# Mutating an antibody Fv against an mRNA interferase

Target, an mRNA interferase from the Terrabacteria group: MMRRGEVRLTDLEPVRGSEASKRRPAIVVSNDRANVVAARLGRGVVTVVPITSNVARVFPFQVLLPGQEAGLRVQSKAQAEQVRSVSVERLGPVLGQLTTSTLAAVDDALRLHLDL

Starting Fv, numbered sequentially along each chain: VH: EVQLLESGGGLVQPGGSLRLSCAASGFTFSTYAMSWVRQAPGKGLEWVSSIVGSQALTYYADSVKGRFTISRDNSKNTLYLQMNSLRAEDTAVYYCARIDYSEDDGGMKIDVWGQGTTVTVSS VL: QAVLTQPASLSASPGASASLTCTLRSGFNVGSRRIYWYQQKPGSPPQYLLRYYSDSNKQQGSGVPSRFSGSKDASANAGILLISGLQSEDEADYYCMIWHFDARVFGGGTKLTVL

Predicted starting complex, target first:
Amino acid sequence: MMRRGEVRLTDLEPVRGSEASKRRPAIVVSNDRANVVAARLGRGVVTVVPITSNVARVFPFQVLLPGQEAGLRVQSKAQAEQVRSVSVERLGPVLGQLTTSTLAAVDDALRLHLDL
Amino acid sequence: EVQLLESGGGLVQPGGSLRLSCAASGFTFSTYAMSWVRQAPGKGLEWVSSIVGSQALTYYADSVKGRFTISRDNSKNTLYLQMNSLRAEDTAVYYCARIDYSEDDGGMKIDVWGQGTTVTVSS
Amino acid sequence: QAVLTQPASLSASPGASASLTCTLRSGFNVGSRRIYWYQQKPGSPPQYLLRYYSDSNKQQGSGVPSRFSGSKDASANAGILLISGLQSEDEADYYCMIWHFDARVFGGGTKLTVL
């Protein structure tokens, strides 16, 4: 069952022609009530925040992830400004779960970026 | 060198219990997902359970839900499988397995297997 | 209905090629799945061979000879393991696997005999 704060390998880009996209880690940030419905139907959408290993610069709407948290093997950041809806079929295997404090930081980054 | 060493198998009566252990070495254990996979005599591979991440998300095959409990002790680099209410159909070699993640792969493969420990459930 | 179906056995001659199929059940689409292949010799644990998604997204296991390769047959909804230049040491059981959500699903395995 998908839960808020899970980090999953996710197809973040649409497939175009014969081009294959890499899966990237992403944080499930949609509420768990919506997540349960999407998982039960095997259809619908969830909302995710992508993760990147490019940490050369971390803006206030991004979150540097503590070393090797949630099954990540390289230092990474969450990109709240790239929050997006994806089909539940694009979600792959779970890598881990963010700590409560890290998820709260992602929440703050989303509030900052979305002016909420 | 990455190694997985299972122990705790044996002969047990139906309804009995066993606890399997898997000692891991040669990698940062706490950052890898781990699984148990079993193989009944003369049969194919069957996934049993997985444990993922530092907060220990756990998943089970329907055939073992409610009877088996996967756990890990990251301070001891050890994976466990507590098996309760054992049945004849649980007779198998039980493999400890490491799950590897790669962005290029976009999924998780089982890249390292232990030698297995044999569980026999018989009257 | 099993999610992954493999023929129970296959025989081929040394030097020939063997094509091992892994057919996905209706409701699964091979085109959107990474297909993992494992080899198991008698008395030994399985070993990872390769993963295939597409020609541009595939991975060979460490130390696995290039005569092992993966592909897909979309019309049959199947993953394929091709072993060319068969050698006697290729005699083994071969398993396909997919990742489905939080579960791993194995095929029933194919026993390859090299005659």

All structures and binding effects here were computed and would need experimental confirmation.

## Variant 1: heavy-chain L57I and Y101V

Binding-wise, the heavy-chain L57I/Y101V variant was predicted to be impaired relative to the starting design. In CDR-H2, L57 had rested against target G96 and Q97. In CDR-H3, Y101 had covered target L9 and L95 and made a backbone hydrogen bond to target R73. The variant could not be placed reliably on the target, so its contacts were unknown, and neither mutation could be singled out. The starting design remained the incumbent.

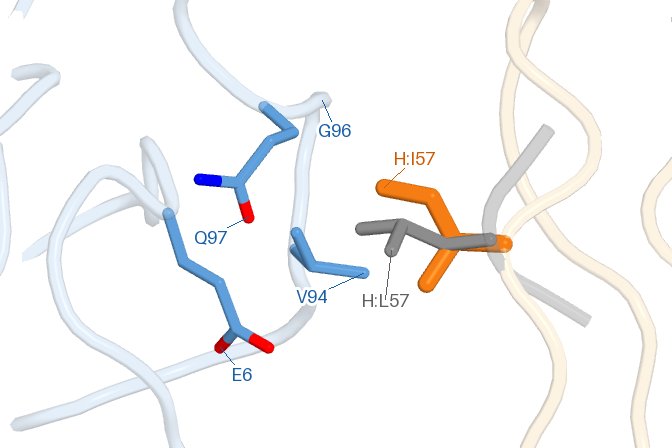
Heavy-chain L57I near target V94, G96 and Q97, with the old side chain in gray, the new one in orange and target residues in blue. Here and below, any dashes link polar atoms that lie close in one sampled model; only those that persist from model to model count as bonds in the text.

## Variant 2: heavy-chain V52Y

With heavy-chain V52Y installed, the Fv was expected to prove an inferior binder. This CDR-H2 valine had sat against target V94 and L95, a compact hydrophobic match. The tyrosine version gave no trustworthy binding geometry, possibly because its ring needed more room than the site offered. V52 was kept.

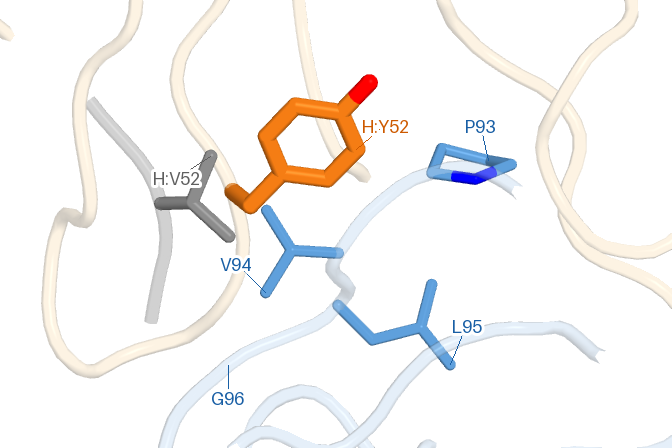
Heavy-chain V52Y beside target P93, V94, L95 and G96.

## Variant 3: light-chain R104L

Light-chain R104L went in; the Fv was now predicted to bind the target far more readily. Neither residue at this CDR-L3 position touched the target consistently. Elsewhere, heavy-chain M108 reached target L9, light-chain N57 hydrogen-bonded to the backbone of target S21, and light-chain Y53 shifted from target A20 to S21. Heavy-chain E103 left target P25. The effect appeared indirect, perhaps through the loops settling differently without the charged arginine. This variant became the incumbent.

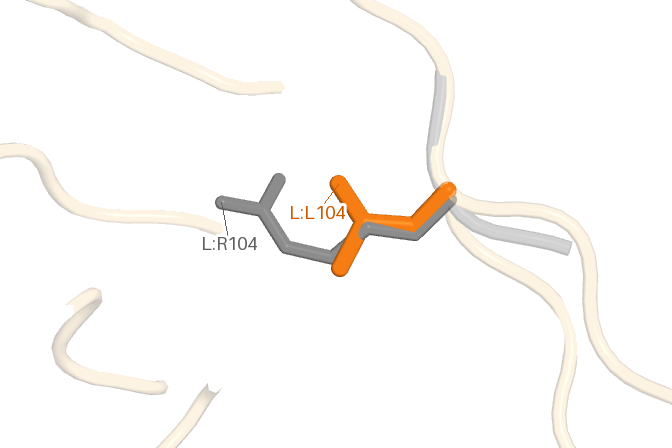
Light-chain R104L, with no target residue near enough to be drawn.

## Variant 4: light-chain Y53N and D102F

In modelled binding, the light-chain Y53N/D102F variant was severely impaired. Y53 in CDR-L2 had leaned on target S21. D102 in CDR-L3 had formed a salt bridge with target R8, and had both touched target V94 and hydrogen-bonded to its backbone. No dependable complex emerged. Phenylalanine could supply neither polar interaction, a plausible cost, though losing the Y53 ring may also have mattered. Both mutations were dropped.

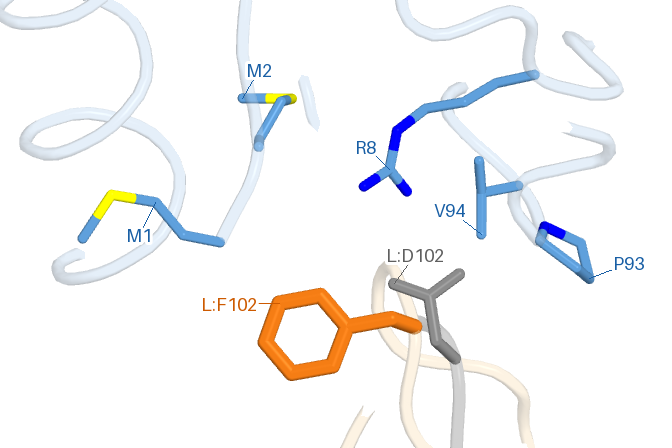
Light-chain D102F near target M2, R8, P93 and V94.

## Variant 5: heavy-chain G106D

Carrying heavy-chain G106D, the Fv was computed to be a roughly equivalent binder. The CDR-H3 glycine had hydrogen-bonded through its backbone to target R23. Aspartate kept that bond, added one to the backbone of R23 and lay against target K22 and R23, without forming a salt bridge to either. Light-chain Y53 lost its contact with target S21, which may have offset the additions. The incumbent stood.

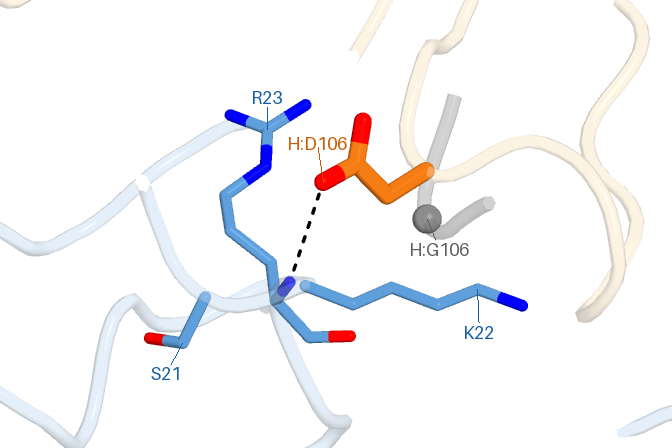
Heavy-chain G106D alongside target S21, K22 and R23.

## Variant 6: heavy-chain Y101D

Heavy-chain Y101D was introduced; the Fv was now expected to bind much less readily. The tyrosine had lain across target L9 and L95, whereas the aspartate variant found no reliable placement. A short, charged side chain was probably a poor substitute for an aromatic ring beside two leucines, which could not compensate it for shedding water. Y101 stayed.

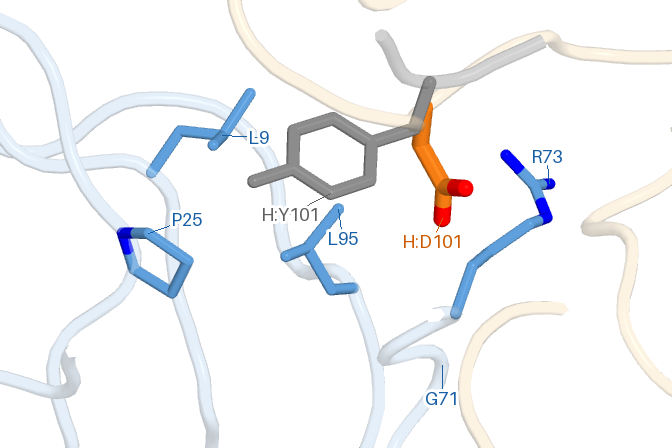
Heavy-chain Y101D, overlaid on the earlier design's pose, near target L9, P25, R73 and L95.

## Variant 7: heavy-chain Y101V

Binding-wise, the heavy-chain Y101V variant was predicted to be greatly impaired. Valine still touched target L9 and L95, but heavy-chain M108 lost target L9, light-chain R34 lost a salt bridge to target D11, and light-chain D102 lost its bond to the target V94 backbone. Heavy-chain E103 gained contact with target P25 and heavy-chain D104 paired with target K22, without making up the difference. Together with Y101D, this suggested that the site needed the ring's size and shape as well as hydrophobicity. The incumbent was retained.

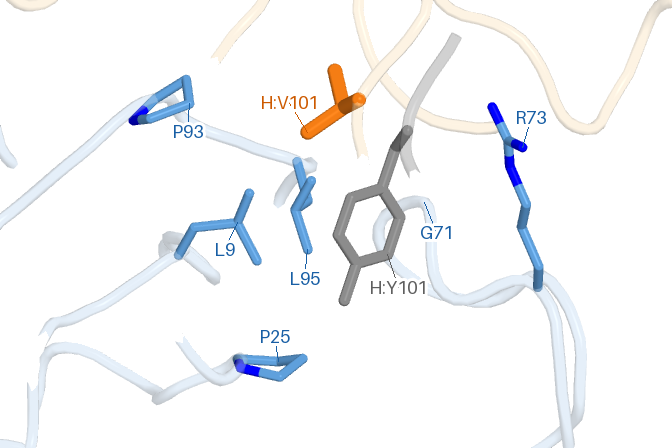
Heavy-chain Y101V among target L9, P25, R73 and L95.

## Variant 8: heavy-chain Y32D and light-chain D102F

With heavy-chain Y32D and light-chain D102F installed, the Fv was modelled as a far inferior binder. Y32 in CDR-H1 had rested on target R73, while D102 had engaged target R8 and V94. An aspartate might in principle pair with R73, but the complex was too uncertain to tell. D102F had again appeared in a large loss, though never alone. Neither mutation was kept.

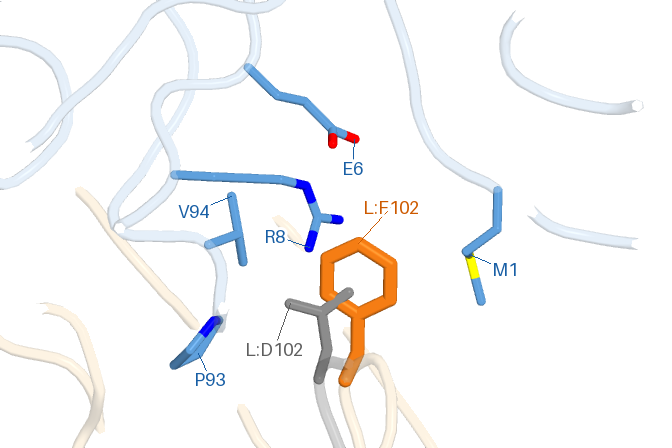
Light-chain D102F, superimposed on the earlier design's pose, near target R8, P93 and V94.

## Variant 9: light-chain W99N

After light-chain W99N, the Fv was predicted to bind less readily. The CDR-L3 tryptophan had pressed against target P93, which asparagine only grazed. Heavy-chain D104 gained a salt bridge to target K22, but heavy-chain M108 lost target L9, and light-chain R34 and D102 lost their polar links to target D11 and V94, respectively. The broad indole likely suited the proline ring and helped seat neighbouring loops. W99 was retained.

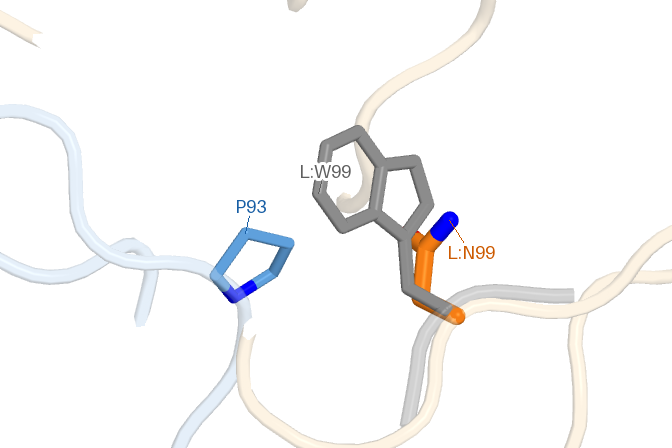
Light-chain W99N opposite target P93.

## Variant 10: heavy-chain S54L

In computed binding, the heavy-chain S54L variant was improved. The CDR-H2 serine had only brushed target A70, whereas leucine settled against target Q68 in a helical segment. The longer, nonpolar side chain presumably covered surface that serine could not reach, as even glutamine offers aliphatic carbons for packing. S54L joined light-chain R104L in the incumbent.

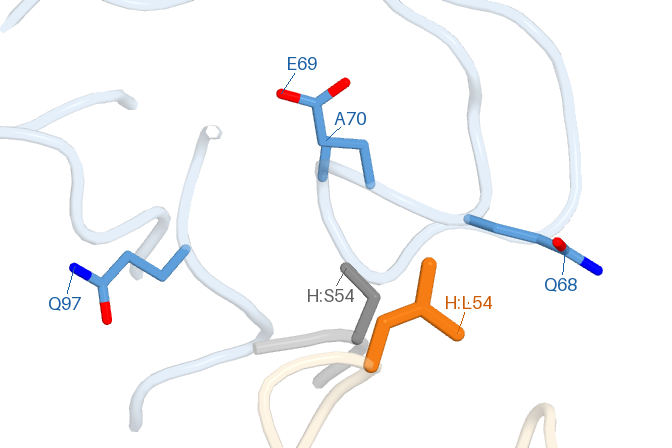
Heavy-chain S54L near target Q68, E69, A70 and Q97.

## Variant 11: heavy-chain M108V and light-chain D102L

With heavy-chain M108V and light-chain D102L in place, the Fv was expected to prove a much poorer binder. M108 in CDR-H3 had spanned target L9, P93 and L95, and D102 had held target R8 and V94. No credible bound arrangement was obtained. Valine lacked methionine's reach and leucine lacked aspartate's charge, so either could have contributed. The incumbent was unchanged.

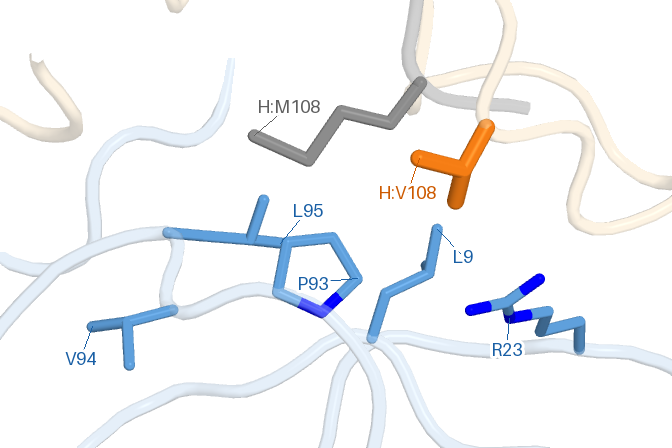
Heavy-chain M108V among target L9, R23, P93 and L95.

## Variant 12: light-chain R34Y and F101Y

Light-chain R34Y and F101Y went in together; the Fv was now predicted to bind more readily. R34 in CDR-L1 had formed a salt bridge with target D11 but also lay against the like-charged target R23. Tyrosine kept the R23 contact and gave up the bridge. In CDR-L3, F101 had touched target M2 and V88, while its replacement kept only M2. Relief of charge repulsion was a plausible explanation, although the mutations were not separated. Both entered the incumbent.

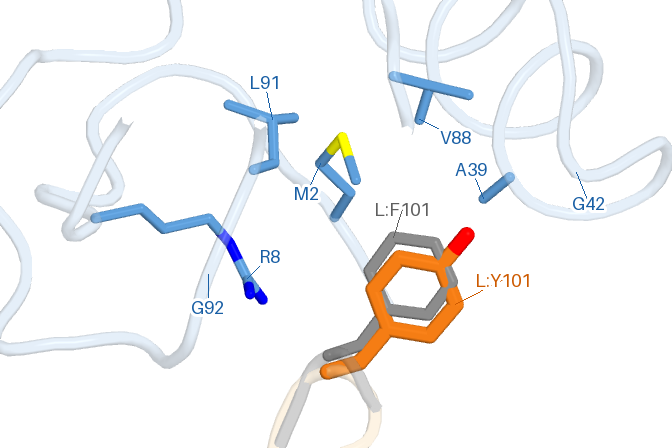
Light-chain F101Y near target M2, R8, A39 and V88.

## Variant 13: heavy-chain T31D and light-chain Y34R

Binding-wise, the variant combining heavy-chain T31D and light-chain Y34R was modelled as impaired. In CDR-H1, threonine's packing against target Q68 became a hydrogen bond from aspartate. The restored arginine regained its salt bridge to target D11, along with its closeness to the positive target R23. This fitted a preference for a neutral ring beside R23, but the cost of desolvating D31 could also have contributed. Neither mutation was carried forward.

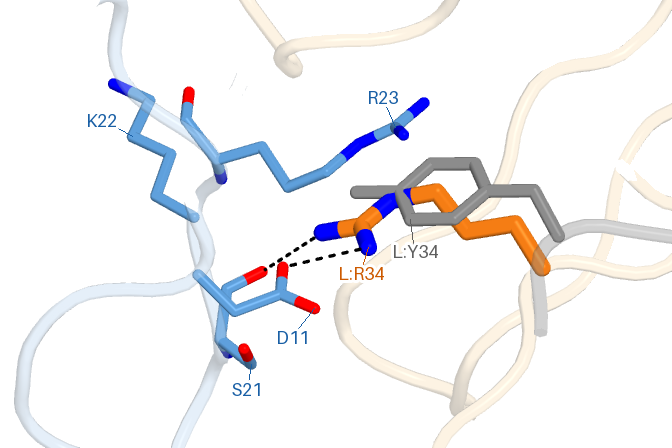
Light-chain Y34R near target D11, S21, K22 and R23.

## Variant 14: heavy-chain L54S and L57I

With heavy-chain L54S and L57I installed, the Fv was predicted to be a far inferior binder. L54 had contacted target E69 in the incumbent; serine instead hydrogen-bonded to the backbone of target A70. Position 57 kept target Q97 but exchanged V94 for G96. Heavy-chain T31 and G53 gained backbone hydrogen bonds to target R73 and L95, respectively, while light-chain D102 lost its hold on target R8 and V94.

Undoing S54L probably explained part of the decline, and the distant losses suggested that the Fv had shifted on the target. The share due to L57I remained unknown. Both leucines stayed.

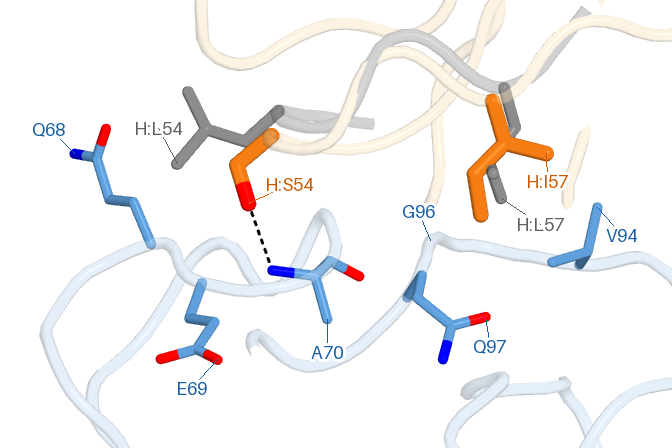
Heavy-chain L54S and L57I near target E69, A70, V94, G96 and Q97.

## Variant 15: heavy-chain M108E

Heavy-chain M108E was introduced; the Fv was now computed to bind far less readily. Glutamate kept methionine's contacts with target L9 and P93, lost L95 and formed a salt bridge with target R23. Heavy-chain T31 also gained a backbone hydrogen bond to target R73, and light-chain Y101 reached target A39. Placing a carboxylate in a hydrophobic patch apparently cost more than these additions returned. M108 was kept.

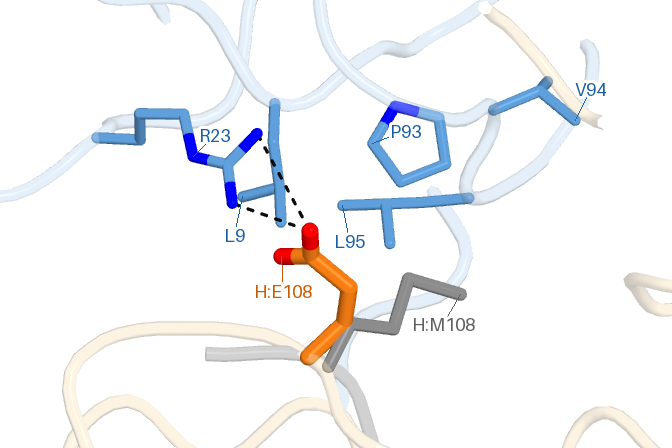
Heavy-chain M108E among target L9, R23, P93 and L95.

## Final design

The best design was variant 12, which carried heavy-chain S54L and light-chain R34Y, F101Y and R104L. It was predicted to bind far better than the starting Fv, and its interface was modelled with confidence.

Final sequence: VH: EVQLLESGGGLVQPGGSLRLSCAASGFTFSTYAMSWVRQAPGKGLEWVSSIVGLQALTYYADSVKGRFTISRDNSKNTLYLQMNSLRAEDTAVYYCARIDYSEDDGGMKIDVWGQGTTVTVSS VL: QAVLTQPASLSASPGASASLTCTLRSGFNVGSRYIYWYQQKPGSPPQYLLRYYSDSNKQQGSGVPSRFSGSKDASANAGILLISGLQSEDEADYYCMIWHYDALVFGGGTKLTVL

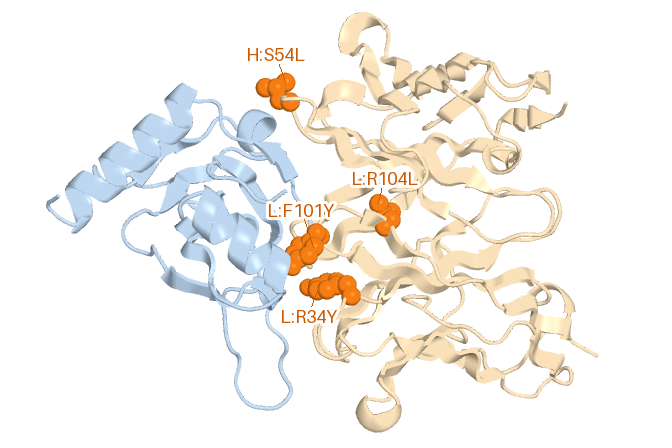
The whole final complex, with the target in pale blue, the binder in pale orange and side chains that differ from the start as orange spheres.

## What the predictions favored for this target

The predictions favored well-fitted nonpolar side chains over target L9, P93, V94 and L95. That meant a large aromatic at heavy-chain 101, a flexible methionine at heavy-chain 108, a compact valine at heavy-chain 52 and tryptophan at light-chain 99. Leucine was preferred to serine at heavy-chain 54, beside target Q68 and E69, and to arginine at light-chain 104, despite making no lasting target contact there.

Around that patch, the favored design met target R8 with light-chain D102, target R23 with the neutral ring of light-chain Y34, target M2 with light-chain Y101, and target V94 and Q97 with heavy-chain L57. Support for these choices came only from paired mutations. Heavy-chain D100 formed a salt bridge with target R73 but was never varied.

The changes to avoid, by these predictions, were acidic residues at heavy-chain 101 or 108, smaller replacements for heavy-chain Y101 or light-chain W99, a bulky ring at heavy-chain 52 and, probably, hydrophobic replacements for light-chain D102. Added salt bridges did not rescue predicted binding when they came at the expense of the hydrophobic fit.